A nanobody against a Bacteroidota heavy-metal-associated domain-containing protein

The starting design is a 118-residue nanobody that meets its target, a heavy-metal-associated domain-containing protein from Bacteroidota, with all three CDR loops and part of its framework. Every structure and binding outcome here is a prediction from a modelled interface, not a measurement.

Target: MSLLSDNIIPGNRGKYFETNATSRNDIAKIKEAVLKVPGIKDVIMNEDKFPREFKIHTSSMVAVKDIEDAVLKIGFHAISKSLFEL

Starting design: EVQLLESGGGEVQPGGSLRLSCAASGFSLSNHNSHWYRQAPGKQREWVSTIYYNGITLYAESVKGRFTISRDNAKNTLYLQMSSLRAEDTAVYYCARDNDGEDSGYVWGQGTLVTVKP

The two are predicted to dock like this:
């Protein structure tokens, strides 16, 4: 249970990710892709920072892999900001 | 206590090379995303390079092909190998670690000065 926290985001939680996308158009594509992941309520892009950063908010449980896969499918990487041992 | 300590800065001629080190203590670099930033006098701090916990690397366009970020997990040390140095690379270089995924901030080192002399 607790060992899945690095790979699973509980509902009603915010989590920051970084991406290798740089242009404003590419980060807009990332927002669109991540919003389609089931359980994602909102995606907020930080357009003023490098590496590019975005925050997701969940309405239900979301696997980190699903976010990573959604971004990879459109040609970029999404990386959670830390692997954190609890 | 979590700490980052940069070293390896100094004076170098244009076209020269330097290797910066960042010794981490109080945490494992392998579990975090790590970055190099730099700040030239009178300028805002500028992102240089990132190595993610899974080993993927990313570079600012201004340093691609000249700088290489790497990590030695056994020594818990982050590196920036700089080559083909130019006057515009003169800056204080900072290593940084991501905070927890619920926070946008960083843990910062104190910086090491790199001066590229004409």
């Amino acid at each position: 249970m607790s060992l899945l926290s690095d790979n699973i985001i509980p509902g009603n939680r915010g989590k920051y990710f970084e991406t290798n996308a740089t242009s404003r158009n590419d980060i807009a594509k990332i927002k669109e892709a991540v919003l389609k992941v089931p359980g994602i309520k909102d995606v907020i892009m930080n357009e003023d920072k490098f590496p590019r950063e975005f925050k997701i908010h969940t309405s239900s449980m979301v696997a980190v892999k699903d976010i990573e896969d959604a971004v990879l499918k459109i040609g970029f990487h999404a990386i959670s900001k830390s692997l954190f041992e609890l | 206590e979590v700490q980052l300590l940069e070293s390896g800065g100094g004076e170098v001629q244009p076209g020269g090379s330097l290797r910066l080190s960042c010794a981490a203590s109080g945490f494992s670099l392998s579990n975090h995303n790590s970055h190099w930033y730099r700040q030239a006098p009178g300028k805002q701090r500028e992102w240089v390079s990132t190595i993610y916990y899974n080993g993927i690397t990313l570079y600012a366009e201004s340093v691609k092909g000249r700088f290489t970020i790497s990590r030695d997990n056994a020594k818990n040390t982050l590196y920036l190998q700089m080559s083909s140095l130019r006057a515009e690379d003169t800056a204080v270089y900072y290593c940084a670690r991501d905070n927890d995924g619920e926070d946008s901030g960083y843990v910062w080192g104190q910086g090491t000065l790199v001066t590229v002399k004409p």

Numbering is sequential along each chain, with no antibody scheme, and residues belong to the binder unless marked as the target's. CDR1 hydrogen-bonds to the backbone of target S80 and L83, while CDR2 lies across target E18, N20, H77 and I79. Framework W47 rests on target F50 and P51, and CDR3 meets a largely polar patch including target Y16, E18, K49, E53 and K81. Each variant is compared with the parent, the best design so far.

Problem: What does Y52R in CDR2 do?

Solution: Computed binding goes down. Y52 lies against target E18 and I79, whereas the arginine variant has no reliable placement. Arginine could in principle pair with the glutamate, but that apparently cannot substitute for the ring.

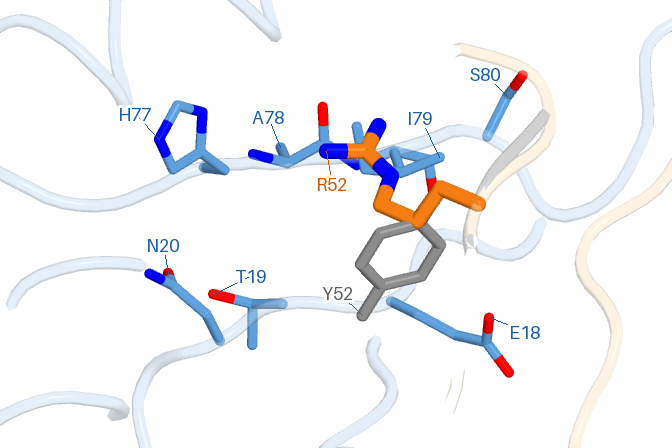
Y52R laid onto the parent's pose, with the old side chain gray, the new one orange and target residues, including E18 and I79, blue. Only one of the repeated predictions is pictured each time, with dashes for its possible hydrogen bonds; the description keeps to bonds found in a majority of the models.

Problem: How does D100P in CDR3 fare?

Solution: The calculation disfavors it. D100 only grazes target S82, yet the proline variant cannot be docked with confidence. That contact explains little; proline may restrict a backbone shape the loop needs.

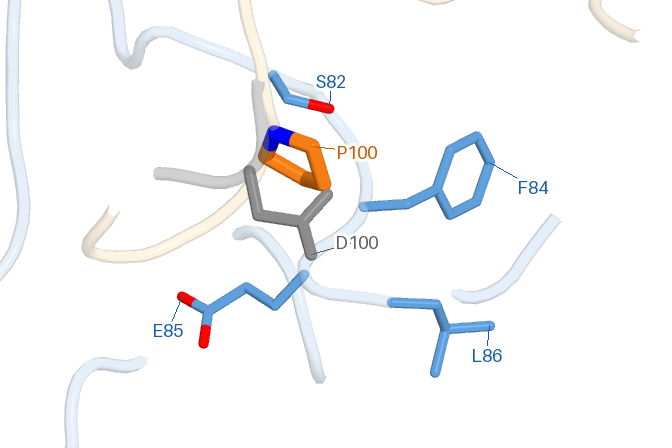
D100P beside target S82, F84 and E85.

Problem: What follows from D98S with N99D in CDR3?

Solution: Computed binding is about level, and the parent stays. S98 hydrogen-bonds to target E18, removing a close approach of two negative charges, but gives up the salt bridge to target K81. Position 99 remains peripheral. D100 gains a salt bridge to target K15 while G101 loses its backbone bond to target Y16, so gains and losses may cancel.

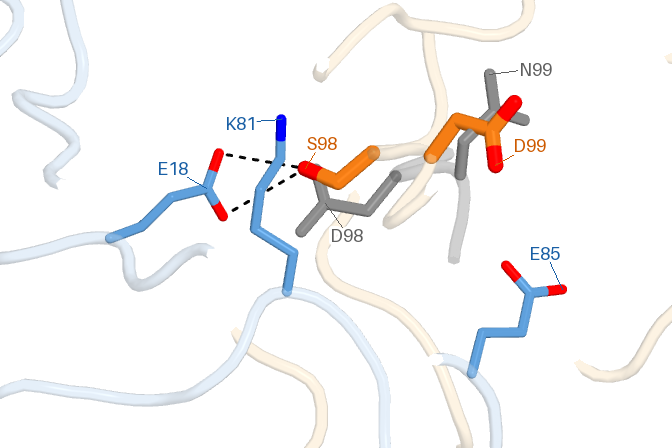
D98S and N99D near target E18 and K81.

Problem: What about N31R in CDR1 with Y52F in CDR2?

Solution: The modelled interaction gets much stronger, and both replacements are carried forward. R31 keeps the backbone bond to target L83, lies along that residue and adds salt bridges to target D6 and E85. F52 sheds a hydroxyl, still covers target E18 and I79, and also reaches target N20. Charge pairing beside a preserved ring is a plausible explanation, though neither replacement is tested alone.

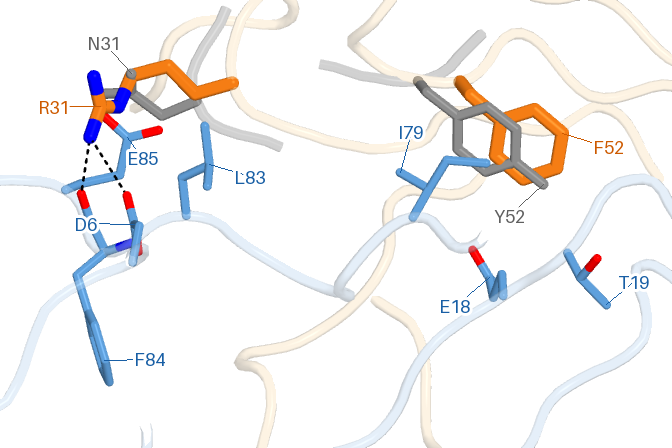
N31R and Y52F with target D6, E18, I79, L83 and E85.

Problem: How does F52T combine with Y106L in CDR3?

Solution: The predicted effect is strongly negative. The parent has F52 against target E18, N20 and I79, and Y106 hydrogen-bonded to target E18 and K49. Without these two rings no dependable binding arrangement emerges, and either loss could be responsible.

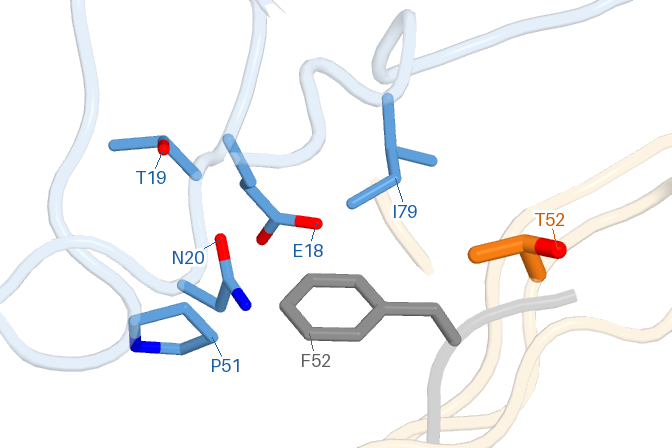
F52T among target E18, N20 and I79.

Problem: What does Y106R do?

Solution: Computed binding goes up, and R106 joins the parent. Tyrosine's hydrogen bonds to target E18 and K49 give way to a salt bridge with that glutamate. This seems to outweigh both the nearby positive charges of target K49 and K81 and the loss of R31's salt bridge to target E85.

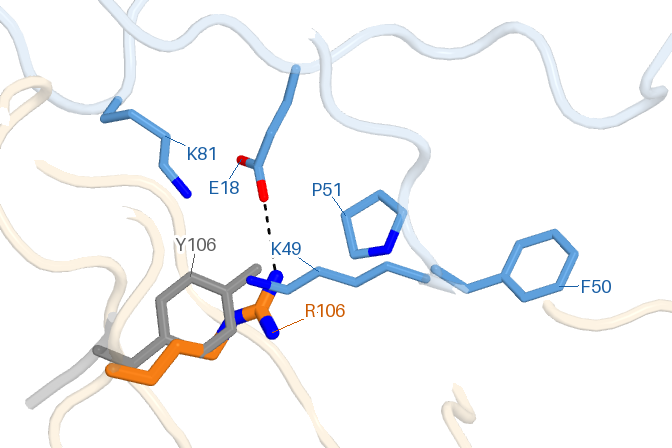
Y106R beside target E18, K49 and K81.

Problem: Does R31W change anything?

Solution: The predicted effect is roughly neutral, so R31 stays. Tryptophan lies against target L83 and F84 as arginine does, although the backbone bond to target L83 is lost. Side-chain surface may matter more than charge here.

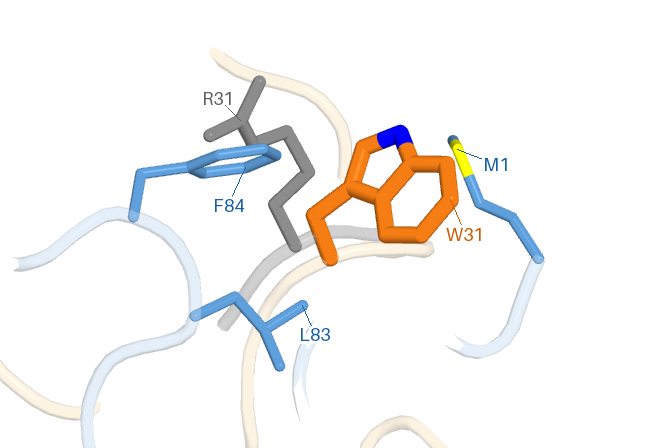
R31W next to target M1, L83 and F84.

Problem: How does F52T fare alone?

Solution: Computed binding goes down sharply. In this parent F52 touches target E18, N20, P51 and I79; with threonine, the binder's placement becomes uncertain. A short, branched side chain probably cannot span that surface, and the damage needs no replacement at 106.

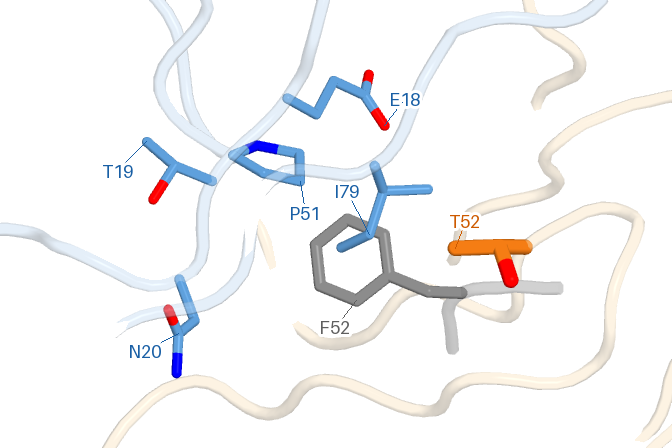
F52T with target E18, N20, P51 and I79.

Problem: What comes of D98E with G101Q in CDR3?

Solution: The pair is strongly disfavored by the calculation. E98 still leans on target K81, but Q101 loses glycine's backbone bond to target Y16 and finds no lasting partner. S104 also leaves that tyrosine, suggesting that the longer side chains unsettle the loop.

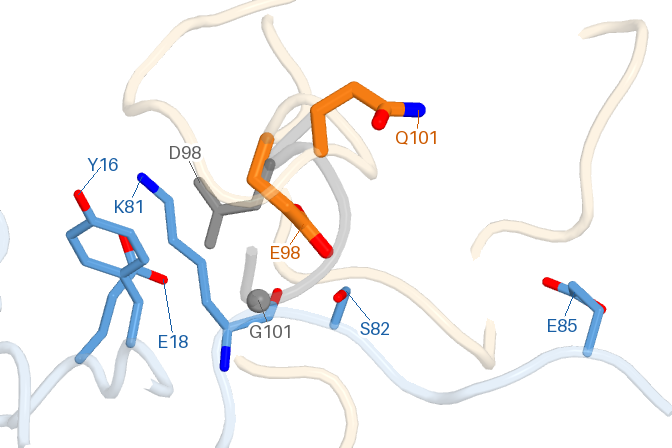
D98E and G101Q near target Y16, E18 and K81.

Problem: What happens with F52M?

Solution: The modelled interaction gets much weaker. Methionine keeps contact with target E18 and I79 and adds target T19, but loses target N20 and P51. Hydrophobic character alone appears insufficient, perhaps because a flexible chain lacks the ring's broad, rigid face.

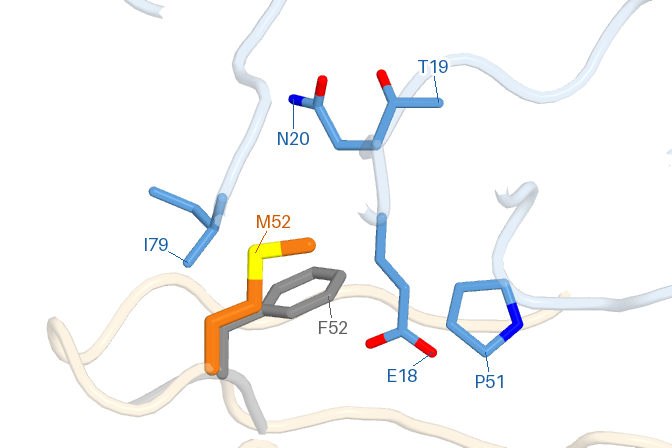
F52M among target E18, T19, N20, P51 and I79.

Problem: How does D98S pair with G101N?

Solution: The calculation favors the pair, and both enter the parent. S98 replaces a like-charge approach to target E18 with a hydrogen bond. N101 keeps the backbone bond to target Y16 and adds hydrogen bonds to target K15 and S82 and to the backbone of target K81 and S82. Since D98S with N99D is neutral, this network may supply the gain, though G101N is not isolated.

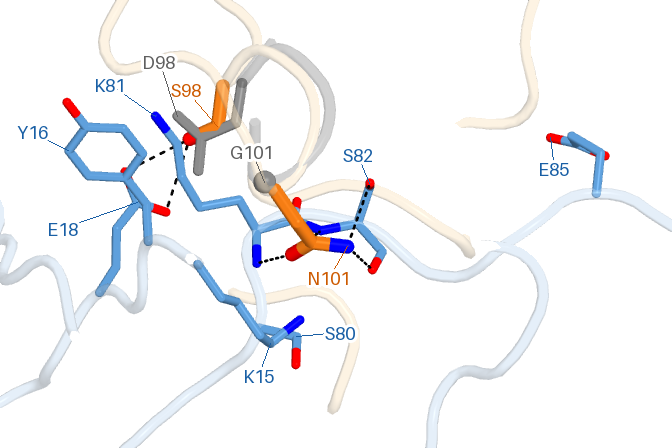
D98S and G101N with target K15, Y16, E18, K81 and S82.

Problem: What about L58T in CDR2 with E102W in CDR3?

Solution: Computed binding goes down. T58 adds a hydrogen bond to the backbone of target N20 but loses leucine's contact with target T22. Position 102 moves from target L3 to a broad patch including target Y16, I44 and F54, while N101 loses target K15. The added surface evidently does not repay what is disturbed.

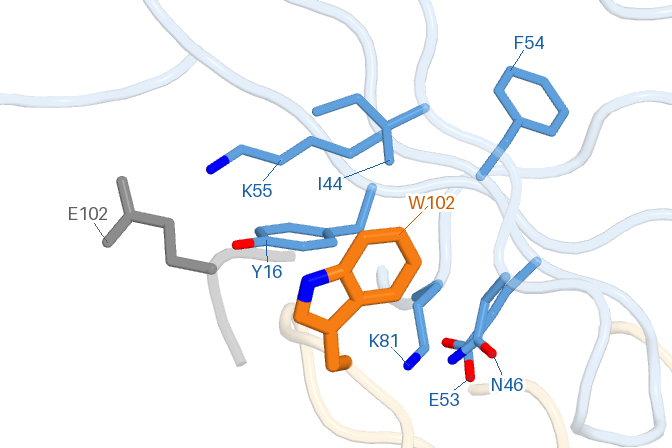
E102W near target Y16, I44 and F54, with the parent laid onto the new pose.

Problem: What is the effect of H32Y in CDR1 with N101E?

Solution: The predicted effect is negative. Y32 rests against target S82 just as histidine does, but E101 gives up asparagine's hydrogen bonds and merely brushes target Y16. That loss is the likelier cause, although the replacements are not separated.

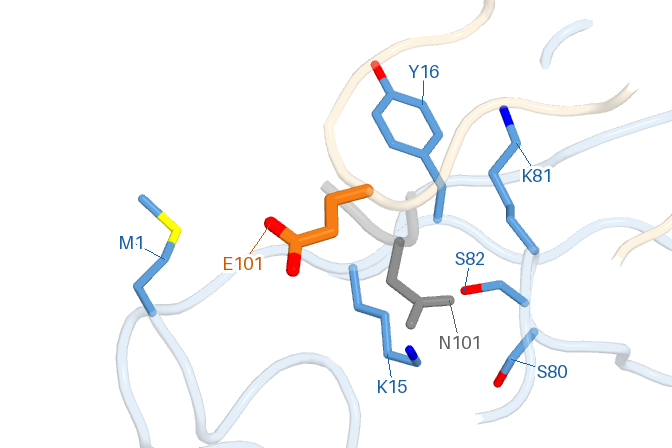
N101E beside target K15, Y16, K81 and S82.

Problem: How does N33Q in CDR1 fare?

Solution: The modelled interaction gets weaker. Glutamine still bonds to target E18 and the backbone of target S80 and K81, but the last link no longer runs backbone to backbone. N101 also loses target K15, so the extra methylene may shift a closely fitted network.

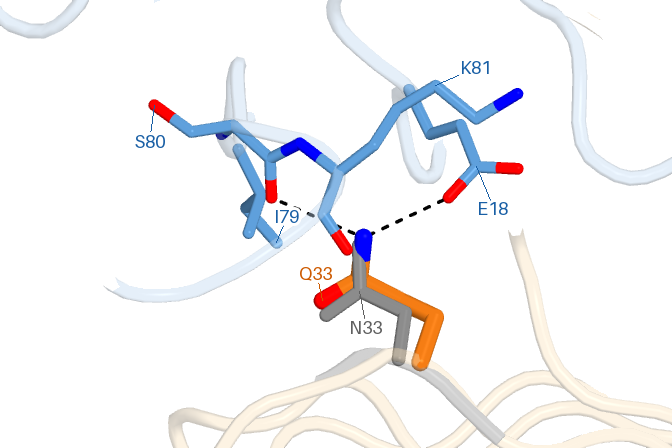
N33Q with target E18, S80 and K81.

Problem: What do D103E and S104G do in CDR3?

Solution: The calculation disfavors them. E103 trades a backbone bond to target K81 for contacts with target Y16 and N46. G104 lacks serine's hydroxyl bonds to target K49 and E53, holding only the latter through its backbone. N101 loses its bonds to target K15 and Y16, which suggests a rearranged loop.

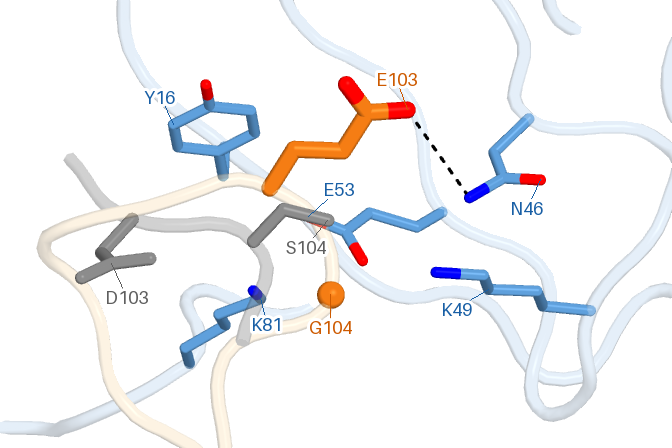
D103E and S104G among target Y16, N46, K49, E53 and K81.

Problem: What follows from H32D with N101M?

Solution: Computed binding goes down steeply. D32 scarcely reaches target S82, where histidine sits snugly, and M101 makes no consistent contact. Methionine cannot reproduce the amide's hydrogen bonds, though either replacement may contribute to the fall.

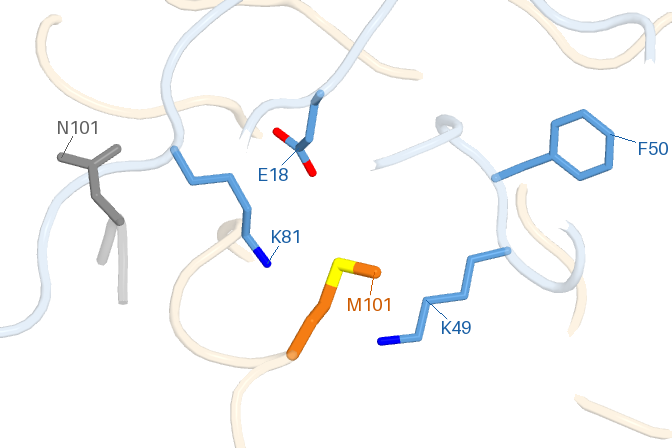
N101M with target E18, K49, F50 and K81, the parent laid onto the new pose.

Problem: What does F52D do?

Solution: The predicted effect is large and negative. The parent's ring covers target N20 and I79, while the aspartate variant settles into no convincing position. It probably both leaves a gap and brings a negative charge near target E18.

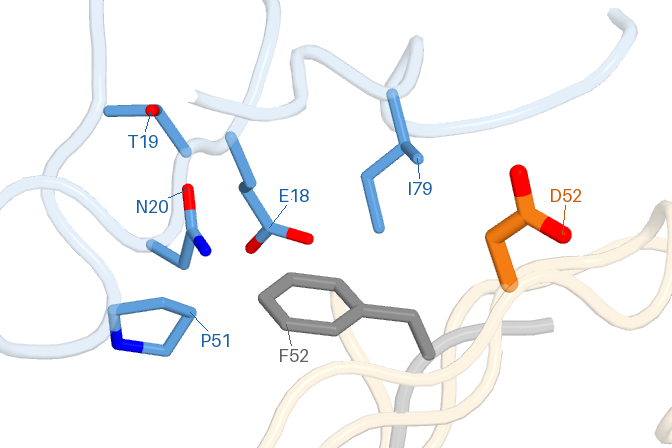
F52D near target E18, N20 and I79.

Problem: How do T50V and I56Q in CDR2 fare together?

Solution: The modelled interaction gets far weaker. V50 still touches target P51, and Q56 stays against target H77, adding a hydrogen bond. These local contacts do not explain the drop, although elsewhere Y37 loses its bond to the backbone of target F50 and N101 its bond to target K15.

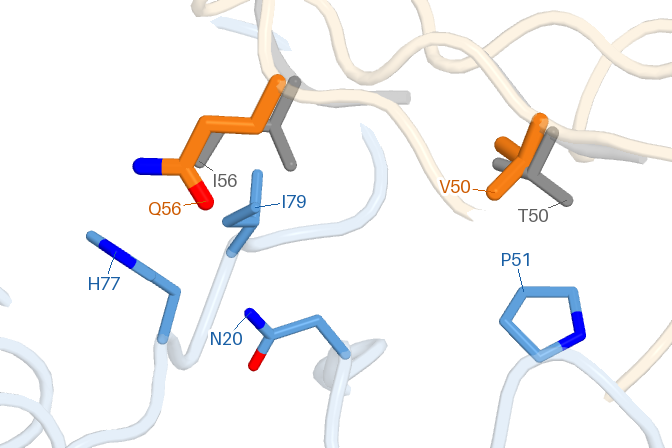
T50V and I56Q beside target P51 and H77.

Problem: What happens with R31G?

Solution: Computed binding goes down. Glycine keeps the backbone bond to target L83 but loses arginine's other contacts along target L83, F84 and E85. Together with the neutral R31W result, this suggests that a large side chain is useful here.

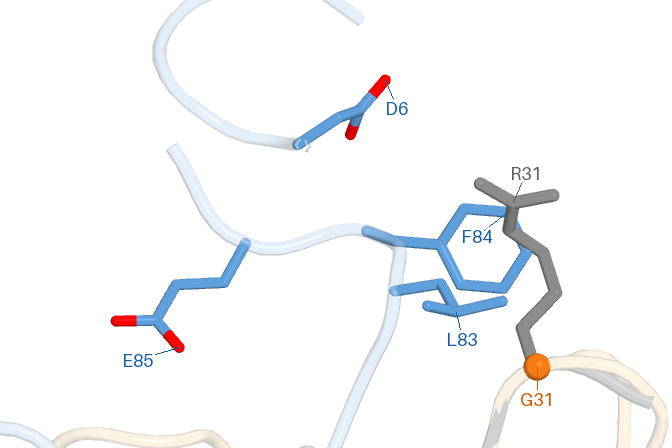
R31G with target D6, L83, F84 and E85.

The best design overall carries N31R, Y52F, D98S, G101N and Y106R. Its predicted binding is far better than the starting design's, and its interface is modelled with confidence.

Final design: EVQLLESGGGEVQPGGSLRLSCAASGFSLSRHNSHWYRQAPGKQREWVSTIFYNGITLYAESVKGRFTISRDNAKNTLYLQMSSLRAEDTAVYYCARSNDNEDSGRVWGQGTLVTVKP

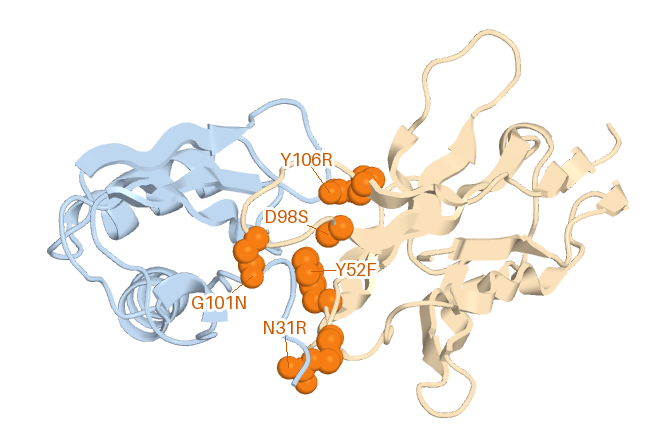
The final complex, with the target pale blue, the binder pale orange and side chains that differ from the start as orange spheres.

The predictions favor, most clearly, an aromatic ring at binder position 52, over target N20 and I79. They also favor a large side chain at 31 along target L83, and arginine at 106 to pair with target E18. Compact polar residues suit the region around target K15, Y16, E18 and K81: asparagine at 33, and serine at 98 together with asparagine at 101. Y37, W47, T50, I56, L58 and S104 complete much of the modelled interface, though none is tested alone.

The calculations advise against small, charged or flexible substitutes for the ring at 52, proline at 100, glycine at 31 and glutamine at 33. Every variant with a longer side chain than asparagine at 101 is also disfavored, each alongside a second replacement. New contacts that come at the expense of N101's hydrogen bonds bring no predicted gain in any of these variants.